The starting design is a 91-residue minibinder that lays the face of its beta sheet against the autoproteolytic subunit of bacterial DNA polymerase V, an error-prone translesion polymerase.

Target sequence: MFDPPSPLLPPGVIGPADADAPELALPLLSNRVTCGFPSPAEDFYGENDALDLNRHCILNPVSTFFMRADTGISMINFGIYPDDTLIVDRSITPRHGHIVIAIWDSGFTCKQLQRRGRRFELHSGHPDYPPILVPPDMELEIWGVVTWNFRQLLGRKR

Starting binder: GSSLSDRVIRLKKELPKGYVVTVDAYALRDKEKGTHVYYSFPTLVDKDGKPVASFPASLEREEPLSYEEFRELAEKALEEAVEESKKKLGI

In silico complex, binder last:
């Protein structure tokens, strides 16, 4: 018996979070930025609050995976767009209102979990995608809870 | 339910000092390739319920996995994760 090389990951899963990633605390500026008309000039603050993205976004690295959203437009009303990177934590108990990765129709799907009485529903974030009503006698398998998404804004051609 | 057990296997093994190794294993189909895939996510969990190590494993092939094959893969993943966990814990 021998181990294979690196394991395959489910479709869309990029890889696990690195539990041993080095600390990278970067400055967190104290002033907020406006996105409209010019704000008043503000003092520069070269202080001292720091943010490490891994520590900020990844509570349980051992149970956390990065996943590529392949949702098309089905989740845009939740702010999830094609090719977003999702942070998925398998240690979080899924609850009503969470965005989850569910196993449905033998594959992974990204939906909002809703509880209606004794039943669960899986909701898309687009009007053309009706909810999936889970029959009461069927168990729903949730693989993990989506906690963050992020999107590269420095565009890609094509 | 029992119908979900055809596609999901959950196993566990207790270790000293309240540690537990858990395995969640899945038998899925890649609809785009038409292949069948086993995934498992064995995890070492401490006495407070915190995950401290993981040992993912997979297998992909053209033929469906029988339940017996699926169960054997999951049990192997548990055994391997227990061995790796004992090394990490020094036991």
């Amino acid at each position: 018996m021998f181990d294979p090389p690196s394991p395959l990951l489910p479709p869309g899963v990029i890889g696990p979070a690195d539990a041993d990633a080095p600390e990278l605390a970067l400055p967190l500026l104290s002033n907020r930025v406006t996105c409209g008309f010019p704000s008043p000039a503000e003092d520069f603050y070269g202080e001292n609050d720091a943010l490490d993205l891994n520590r900020h976004c990844i509570l349980n690295p051992v149970s956390t995976f990065f996943m590529r959203a392949d949702t098309g437009i089905s989740m845009i009303n939740f702010g999830i767009y094609p090719d977003d990177t999702l942070i998925v934590d398998r240690s979080i108990t899924p609850r009503h209102g969470h965005i989850v990765i569910a196993i449905w129709d033998s594959g992974f799907t990204c939906k909002q979990l809703q509880r209606r009485g004794r039943r669960f529903e899986l909701h898309s974030g687009h009007p053309d995608y009706p909810p999936i009503l889970v029959p009461p006698d069927m168990e729903l398998e949730i693989w993990g809870v989506v906690t963050w998404n992020f999107r590269q804004l420095l565009g890609r051609k094509r | 339910g029992s119908s979900l057990s055809d596609r999901v296997i959950r196993l566990k093994k207790e270790l000293p000092k309240g540690y537990v190794v858990t395995v969640d294993a899945y038998a899925l189909r890649d609809k785009e390739k038409g292949t069948h895939v086993y995934y498992s996510f064995p995890t070492l969990v401490d006495k407070d319920g915190k995950p401290v190590a993981s040992f993912p494993a997979s297998l992909e092939r053209e033929e469906p996995l029988s339940y017996e094959e699926f169960r054997e893969l999951a049990e192997k993943a548990l055994e391997e994760a227990v061995e790796e966990s004992k090394k990490k814990l020094g036991i």

At the centre of the sheet, binder Phe41 rests against target Pro10, Phe65, Arg90 and Trp143, while binder Tyr26 and Leu28 cover a neighbouring patch around target Ile103. Three salt bridges flank this core, joining binder Arg10 to target Glu141, binder Asp24 to target Arg90, and binder Lys31 to target Asp105.

All structures and effects on binding here are computed, from a structure prediction model's assessment of the interface, rather than measured. Each candidate is built on, and compared with, the best design so far, called the reference.

When tryptophan in place of Asp24 and serine in place of Phe41 are applied to the binder, contact with the target is predicted to weaken greatly. No reliable bound arrangement emerges, so only the old contacts can guide us. Serine is too small and polar to fill the site of the phenyl ring, and tryptophan offers no negative charge to target Arg90. Either could be responsible.

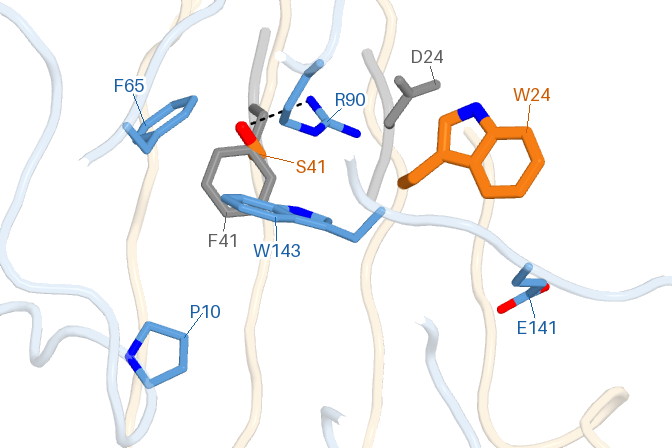
Serine in place of binder Phe41 and tryptophan in place of Asp24, with old side chains gray, new ones orange, and target Pro10, Phe65, Arg90, Glu141 and Trp143 blue. In every panel, a dashed line is a polar contact in that particular model; the text counts only contacts that most of the models share.

After serine is put in place of Asp24 and leucine in place of Lys76, the binder shows about the same predicted affinity as the reference. Ser24 only grazes target Arg90, position 76 lets go of target Met1, and binder Leu28 picks up target Ser106. The Asp24 salt bridge therefore looks dispensable, which suggests that the previous loss comes from removing Phe41 or from the bulk of tryptophan. The reference stays.

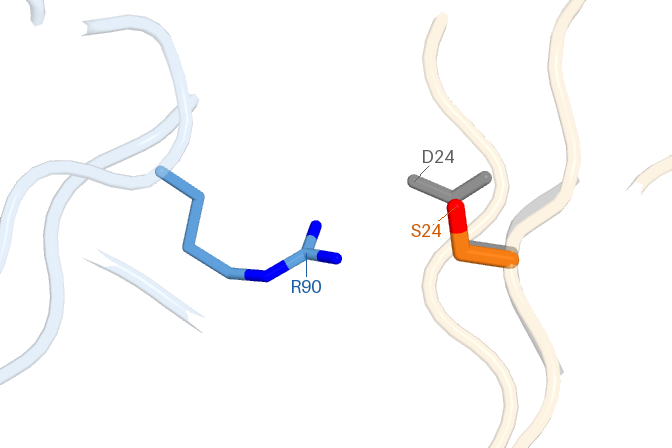
Serine in place of binder Asp24, beside target Arg90.

With tyrosine in place of Pro51 and valine in place of Lys76, the binder is expected to bind about as tightly as before. The tyrosine keeps the loop against target Val62 and Ser63, reaches on to Arg90 and Ser91, and hydrogen bonds to the Arg90 backbone. Val76 gives up target Met1. Extra contacts need not make a better design, and neither substitution is kept.

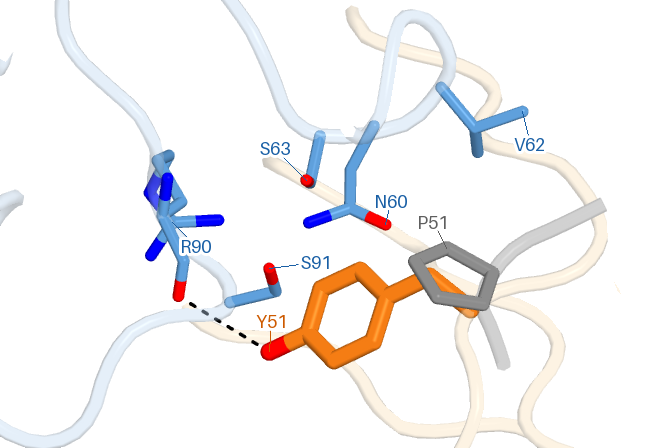
Tyrosine in place of binder Pro51, with target Asn60, Val62, Ser63, Arg90 and Ser91.

Carrying leucine in place of Phe41 and isoleucine in place of Pro51, the binder forms a modelled interaction far weaker than that of the reference. It can no longer be placed on the target with confidence. Leucine is hydrophobic but lacks the flat ring that suits target Phe65, Arg90 and Trp143. Since position 51 has already accepted tyrosine, suspicion falls mainly on position 41, although isoleucine may suit the loop less well.

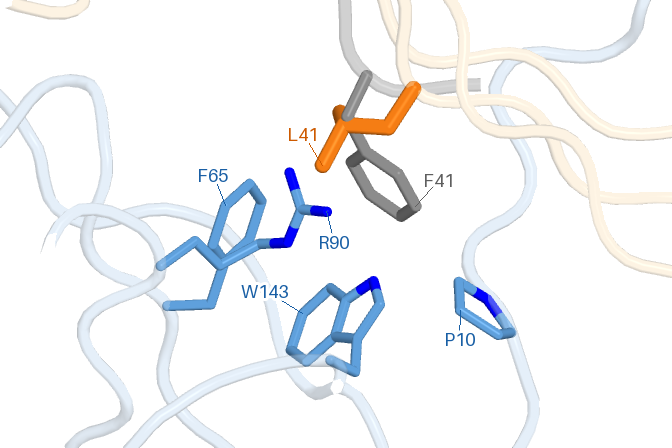
Leucine in place of binder Phe41, among target Pro10, Phe65, Arg90 and Trp143.

The binder is next altered by alanine in place of Tyr39 and glutamate in place of Ala53. Its predicted grip is thereby tightened. Tyr39, on the third strand, lies across target Leu9, Pro10 and Pro11, whereas alanine touches only Pro10. The binder shifts: its Pro56 meets target Phe65 and its Ser58 hydrogen bonds to the backbone of target Leu9, while its Pro51 leaves target Ser63. Position 53 only brushes target Val62 either way. Perhaps the smaller residue at 39 lets the target's proline-rich segment settle better on the sheet. Both substitutions enter the new reference.

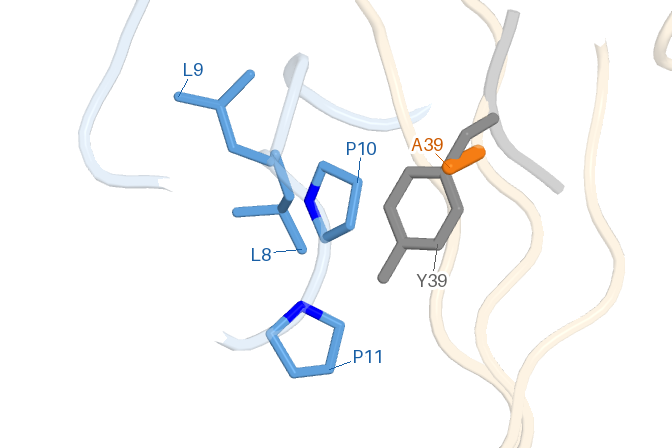
Alanine in place of binder Tyr39, with target Leu8, Leu9, Pro10 and Pro11.

Following the introduction of serine in place of Arg7 and glycine in place of Glu53, this binder is predicted to hold the target more tightly. Ser7 loses the arginine's contact with target Ser106, and Gly53 remains marginal to target Val62. The added packing lies elsewhere, with binder Val37, Pro51 and Ser54 against target Pro10, Ser63 and Val62 respectively, though Ser54 gives up a hydrogen bond to the Val62 backbone. Binder Glu32 also no longer sits near the like charge of target Asp70. A small adjustment of fit may explain the gain, and the pair is carried forward.

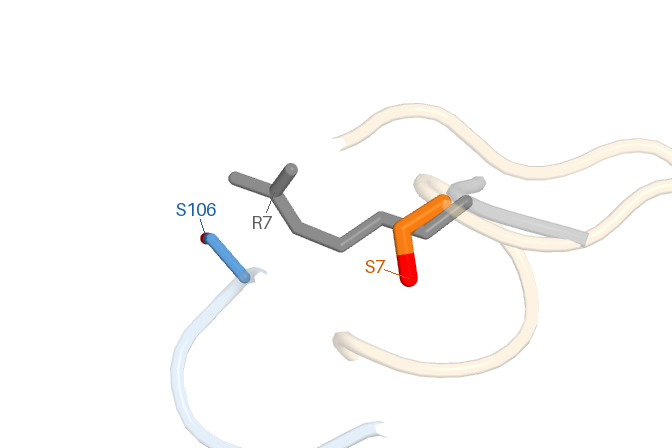
Serine in place of binder Arg7, beside target Ser106.

When isoleucine goes in place of Phe41 and phenylalanine in place of Gly53, computed binding weakens sharply. Ile41 still meets target Phe65, Arg90 and Trp143 but misses Pro10, and binder Asp30 and Val37 also lose the target's Pro10–Pro11 stretch. Phe53 hardly engages target Val62. Plausibly the ring at 41 ties that stretch to the rest of the site, though replacing the glycine may cost something too.

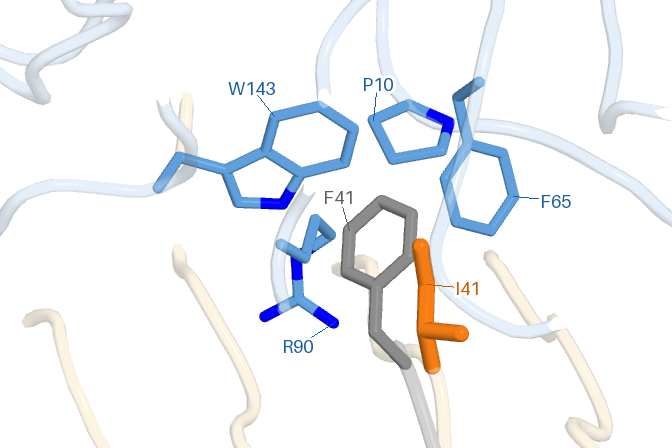
Isoleucine in place of binder Phe41, among target Pro10, Phe65, Arg90 and Trp143.

After receiving leucine in place of Glu69 and proline in place of Glu72, the binder shows a large loss in predicted affinity. Neither glutamate has a lasting contact with the target, and the candidate has no dependable docked position. Both sites lie in the binder's helix, where proline removes a backbone hydrogen bond, so damage to the fold is the likely cause.

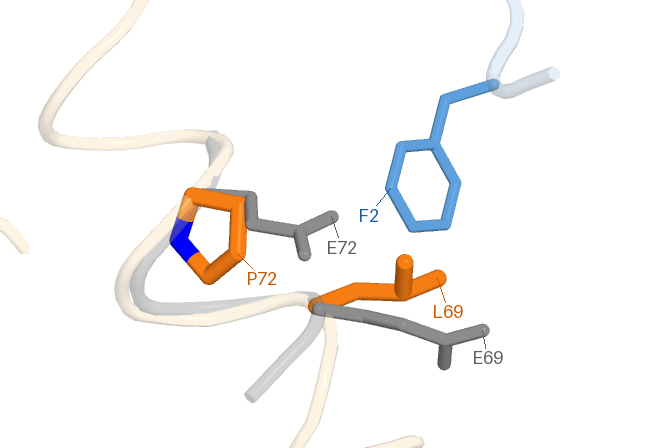
Leucine in place of binder Glu69 and proline in place of Glu72, laid onto the reference pose, with target Phe2.

With alanine in place of Leu4 and asparagine in place of Asp24, the binder is expected to bind much less tightly. Its placement becomes uncertain. In the reference, Leu4 lies along target Glu139 and Glu141, and Asp24 pairs with target Arg90. Because serine is tolerated at 24, lost charge alone is a poor explanation. Shortening Leu4 may matter more, since even glutamates offer carbon atoms for a leucine to cover.

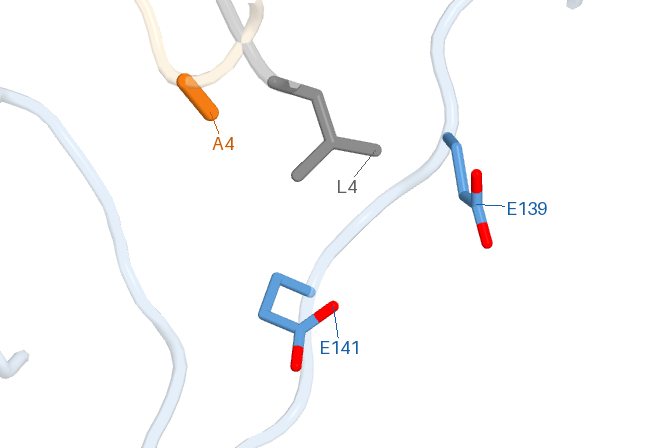
Alanine in place of binder Leu4, laid onto the reference pose, with target Glu139 and Glu141.

Carrying valine in place of Arg29 and methionine in place of Ser58, the binder forms an interaction predicted to be weaker than the reference's. Val29 keeps the main-chain hydrogen bond to target Ser106, which needs no particular side chain. Met58 lies against target Leu8 and Leu9 but loses the serine's hydrogen bond to the Leu8 backbone, and binder Val37 parts from target Pro10. A small hydroxyl may hold this segment better than hydrophobic bulk does.

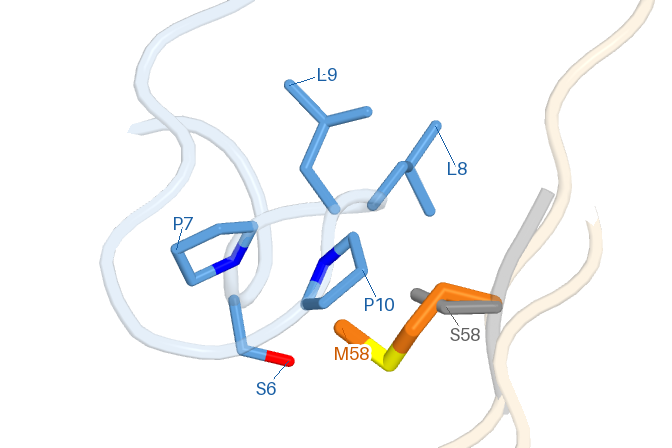
Methionine in place of binder Ser58, along target Ser6 to Pro10.

The binder is altered by alanine in place of Arg61 and aspartate in place of Glu69. Its modelled grip stays about as it was. Neither position holds the target before or after, so these surface sites appear to have some freedom. The reference is unchanged.

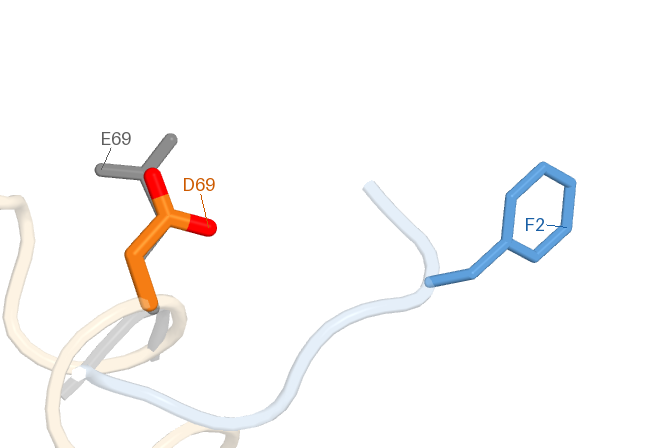
Aspartate in place of binder Glu69, with target Phe2.

Following a change to arginine in place of Ser7 and lysine in place of Arg10, this binder is expected to bind more tightly. The restored Arg7 hydrogen bonds to target Ser106, and Lys10 preserves the salt bridge to target Glu141. The gain comes even though binder Tyr26 loses a hydrogen bond to target Arg90 and binder Asp24 now lies near the like charge of Glu141. Arg7 has been removed in one improvement and restored in another, so its own worth is unclear. This candidate becomes the reference.

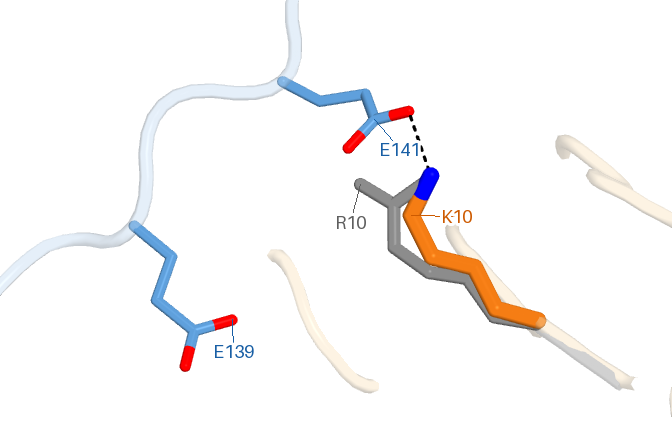
Lysine in place of binder Arg10, with target Glu139 and Glu141.

When glutamate in place of Gly53 and glutamine in place of Ser54 are applied, the hold on the target is predicted to weaken. Gln54 keeps the packing against target Val62, adds a hydrogen bond to its backbone and reaches target Phe65, while Glu53 stays peripheral. These contacts do not explain the loss, although it agrees with the earlier gain when glycine replaces glutamate at 53.

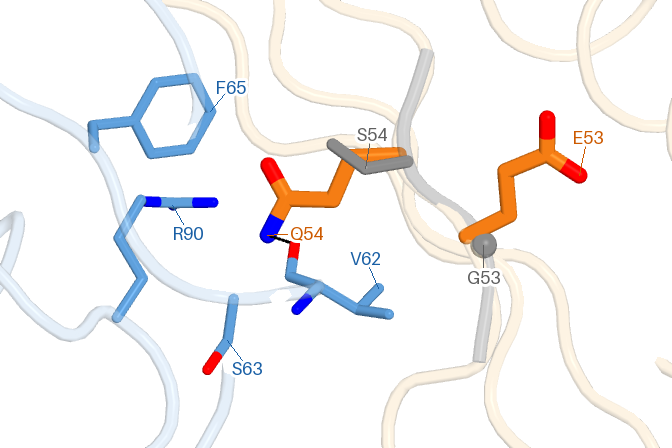
Glutamine in place of binder Ser54 and glutamate in place of Gly53, with target Val62, Ser63, Phe65 and Arg90.

After glutamine is put in place of Lys10 and tryptophan in place of Gly53, the binder shows a steep fall in computed affinity. Neutral glutamine cannot form the salt bridge and scarcely reaches target Glu141. Trp53 merely skims target Val62, and binder Ser54 trades its packing there for a hydrogen bond. The missing positive charge is a natural explanation, but bulk at 53 may share the blame.

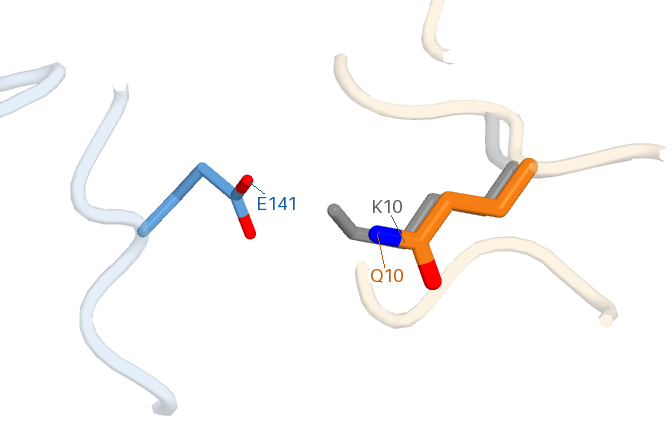
Glutamine in place of binder Lys10, beside target Glu141.

With leucine in place of Val8 and proline in place of Leu59, the binder is expected to bind far less tightly. Its Leu8 touches target Glu141 as the valine does, and position 59 has no regular partner in either form. Yet the binder shifts, losing the salt bridge from its Lys31 to target Asp105, along with contacts to target Pro10 and Val62. Proline probably distorts the fifth strand, right beside binder Ser58.

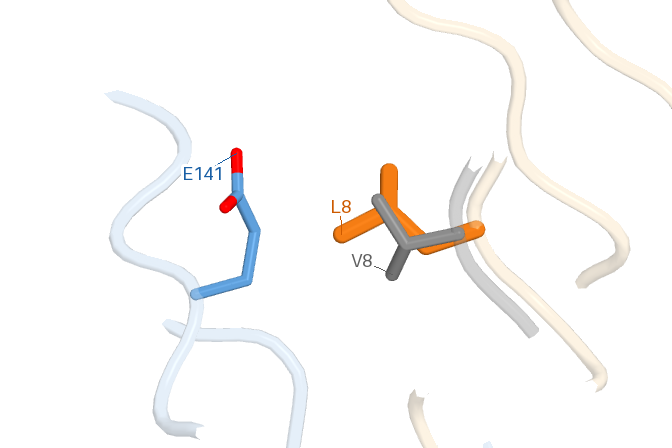
Leucine in place of binder Val8, beside target Glu141.

Carrying methionine in place of Lys50 and glutamate in place of Arg61, the binder forms a weaker predicted interaction than the reference. Neither original residue engages the target consistently, and of the new ones only Met50 makes a glancing contact, with target Asn60. Binder Pro56 and Ser58 lose their packing against target Leu9, while binder Leu28 gains target Pro10. The effect seems indirect, perhaps from making the binder more negative against a target with acidic patches.

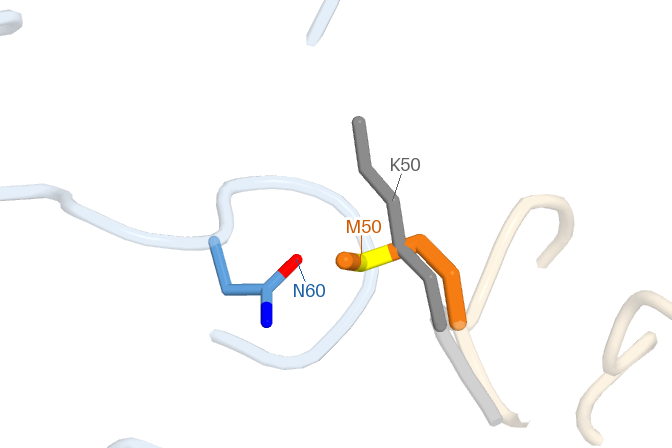
Methionine in place of binder Lys50, beside target Asn60.

The best design overall is the reference that carries lysine in place of Arg10, alanine in place of Tyr39 and glycine in place of Ala53. It is predicted to bind far better than the start, and its interface is modelled with confidence.

Final binder: GSSLSDRVIKLKKELPKGYVVTVDAYALRDKEKGTHVYASFPTLVDKDGKPVGSFPASLEREEPLSYEEFRELAEKALEEAVEESKKKLGI

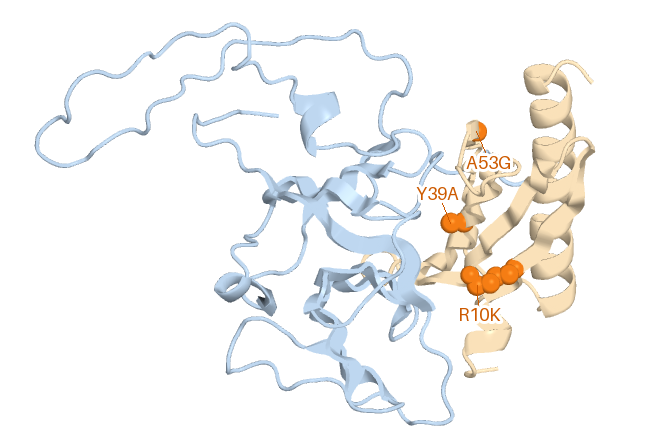
The whole final complex, with the target pale blue, the binder pale orange and the side chains that differ from the start as orange spheres.

Because the substitutions come in pairs, lessons about single positions are inferences. The predictions favor an aromatic and hydrophobic centre, with binder Phe41 against target Pro10, Phe65, Arg90 and Trp143. Binder Tyr26 and Leu28, never varied, continue that surface over target Ile103 and Phe108. At the rim, they favor a positive side chain at binder position 10 for target Glu141 and leucine at 4 for target Glu139. Binder Lys31 stays paired with target Asp105, whereas the charge at binder position 24 appears optional.

Along the target's Leu8–Pro11 stretch and near its Val62, the predictions favor small binder residues: alanine at 39, serine at 58 and glycine at 53. They argue against replacing the ring at 41, neutralizing position 10, putting large aromatics at 53, or introducing proline into the binder's helix or strands, even at positions that do not touch the target.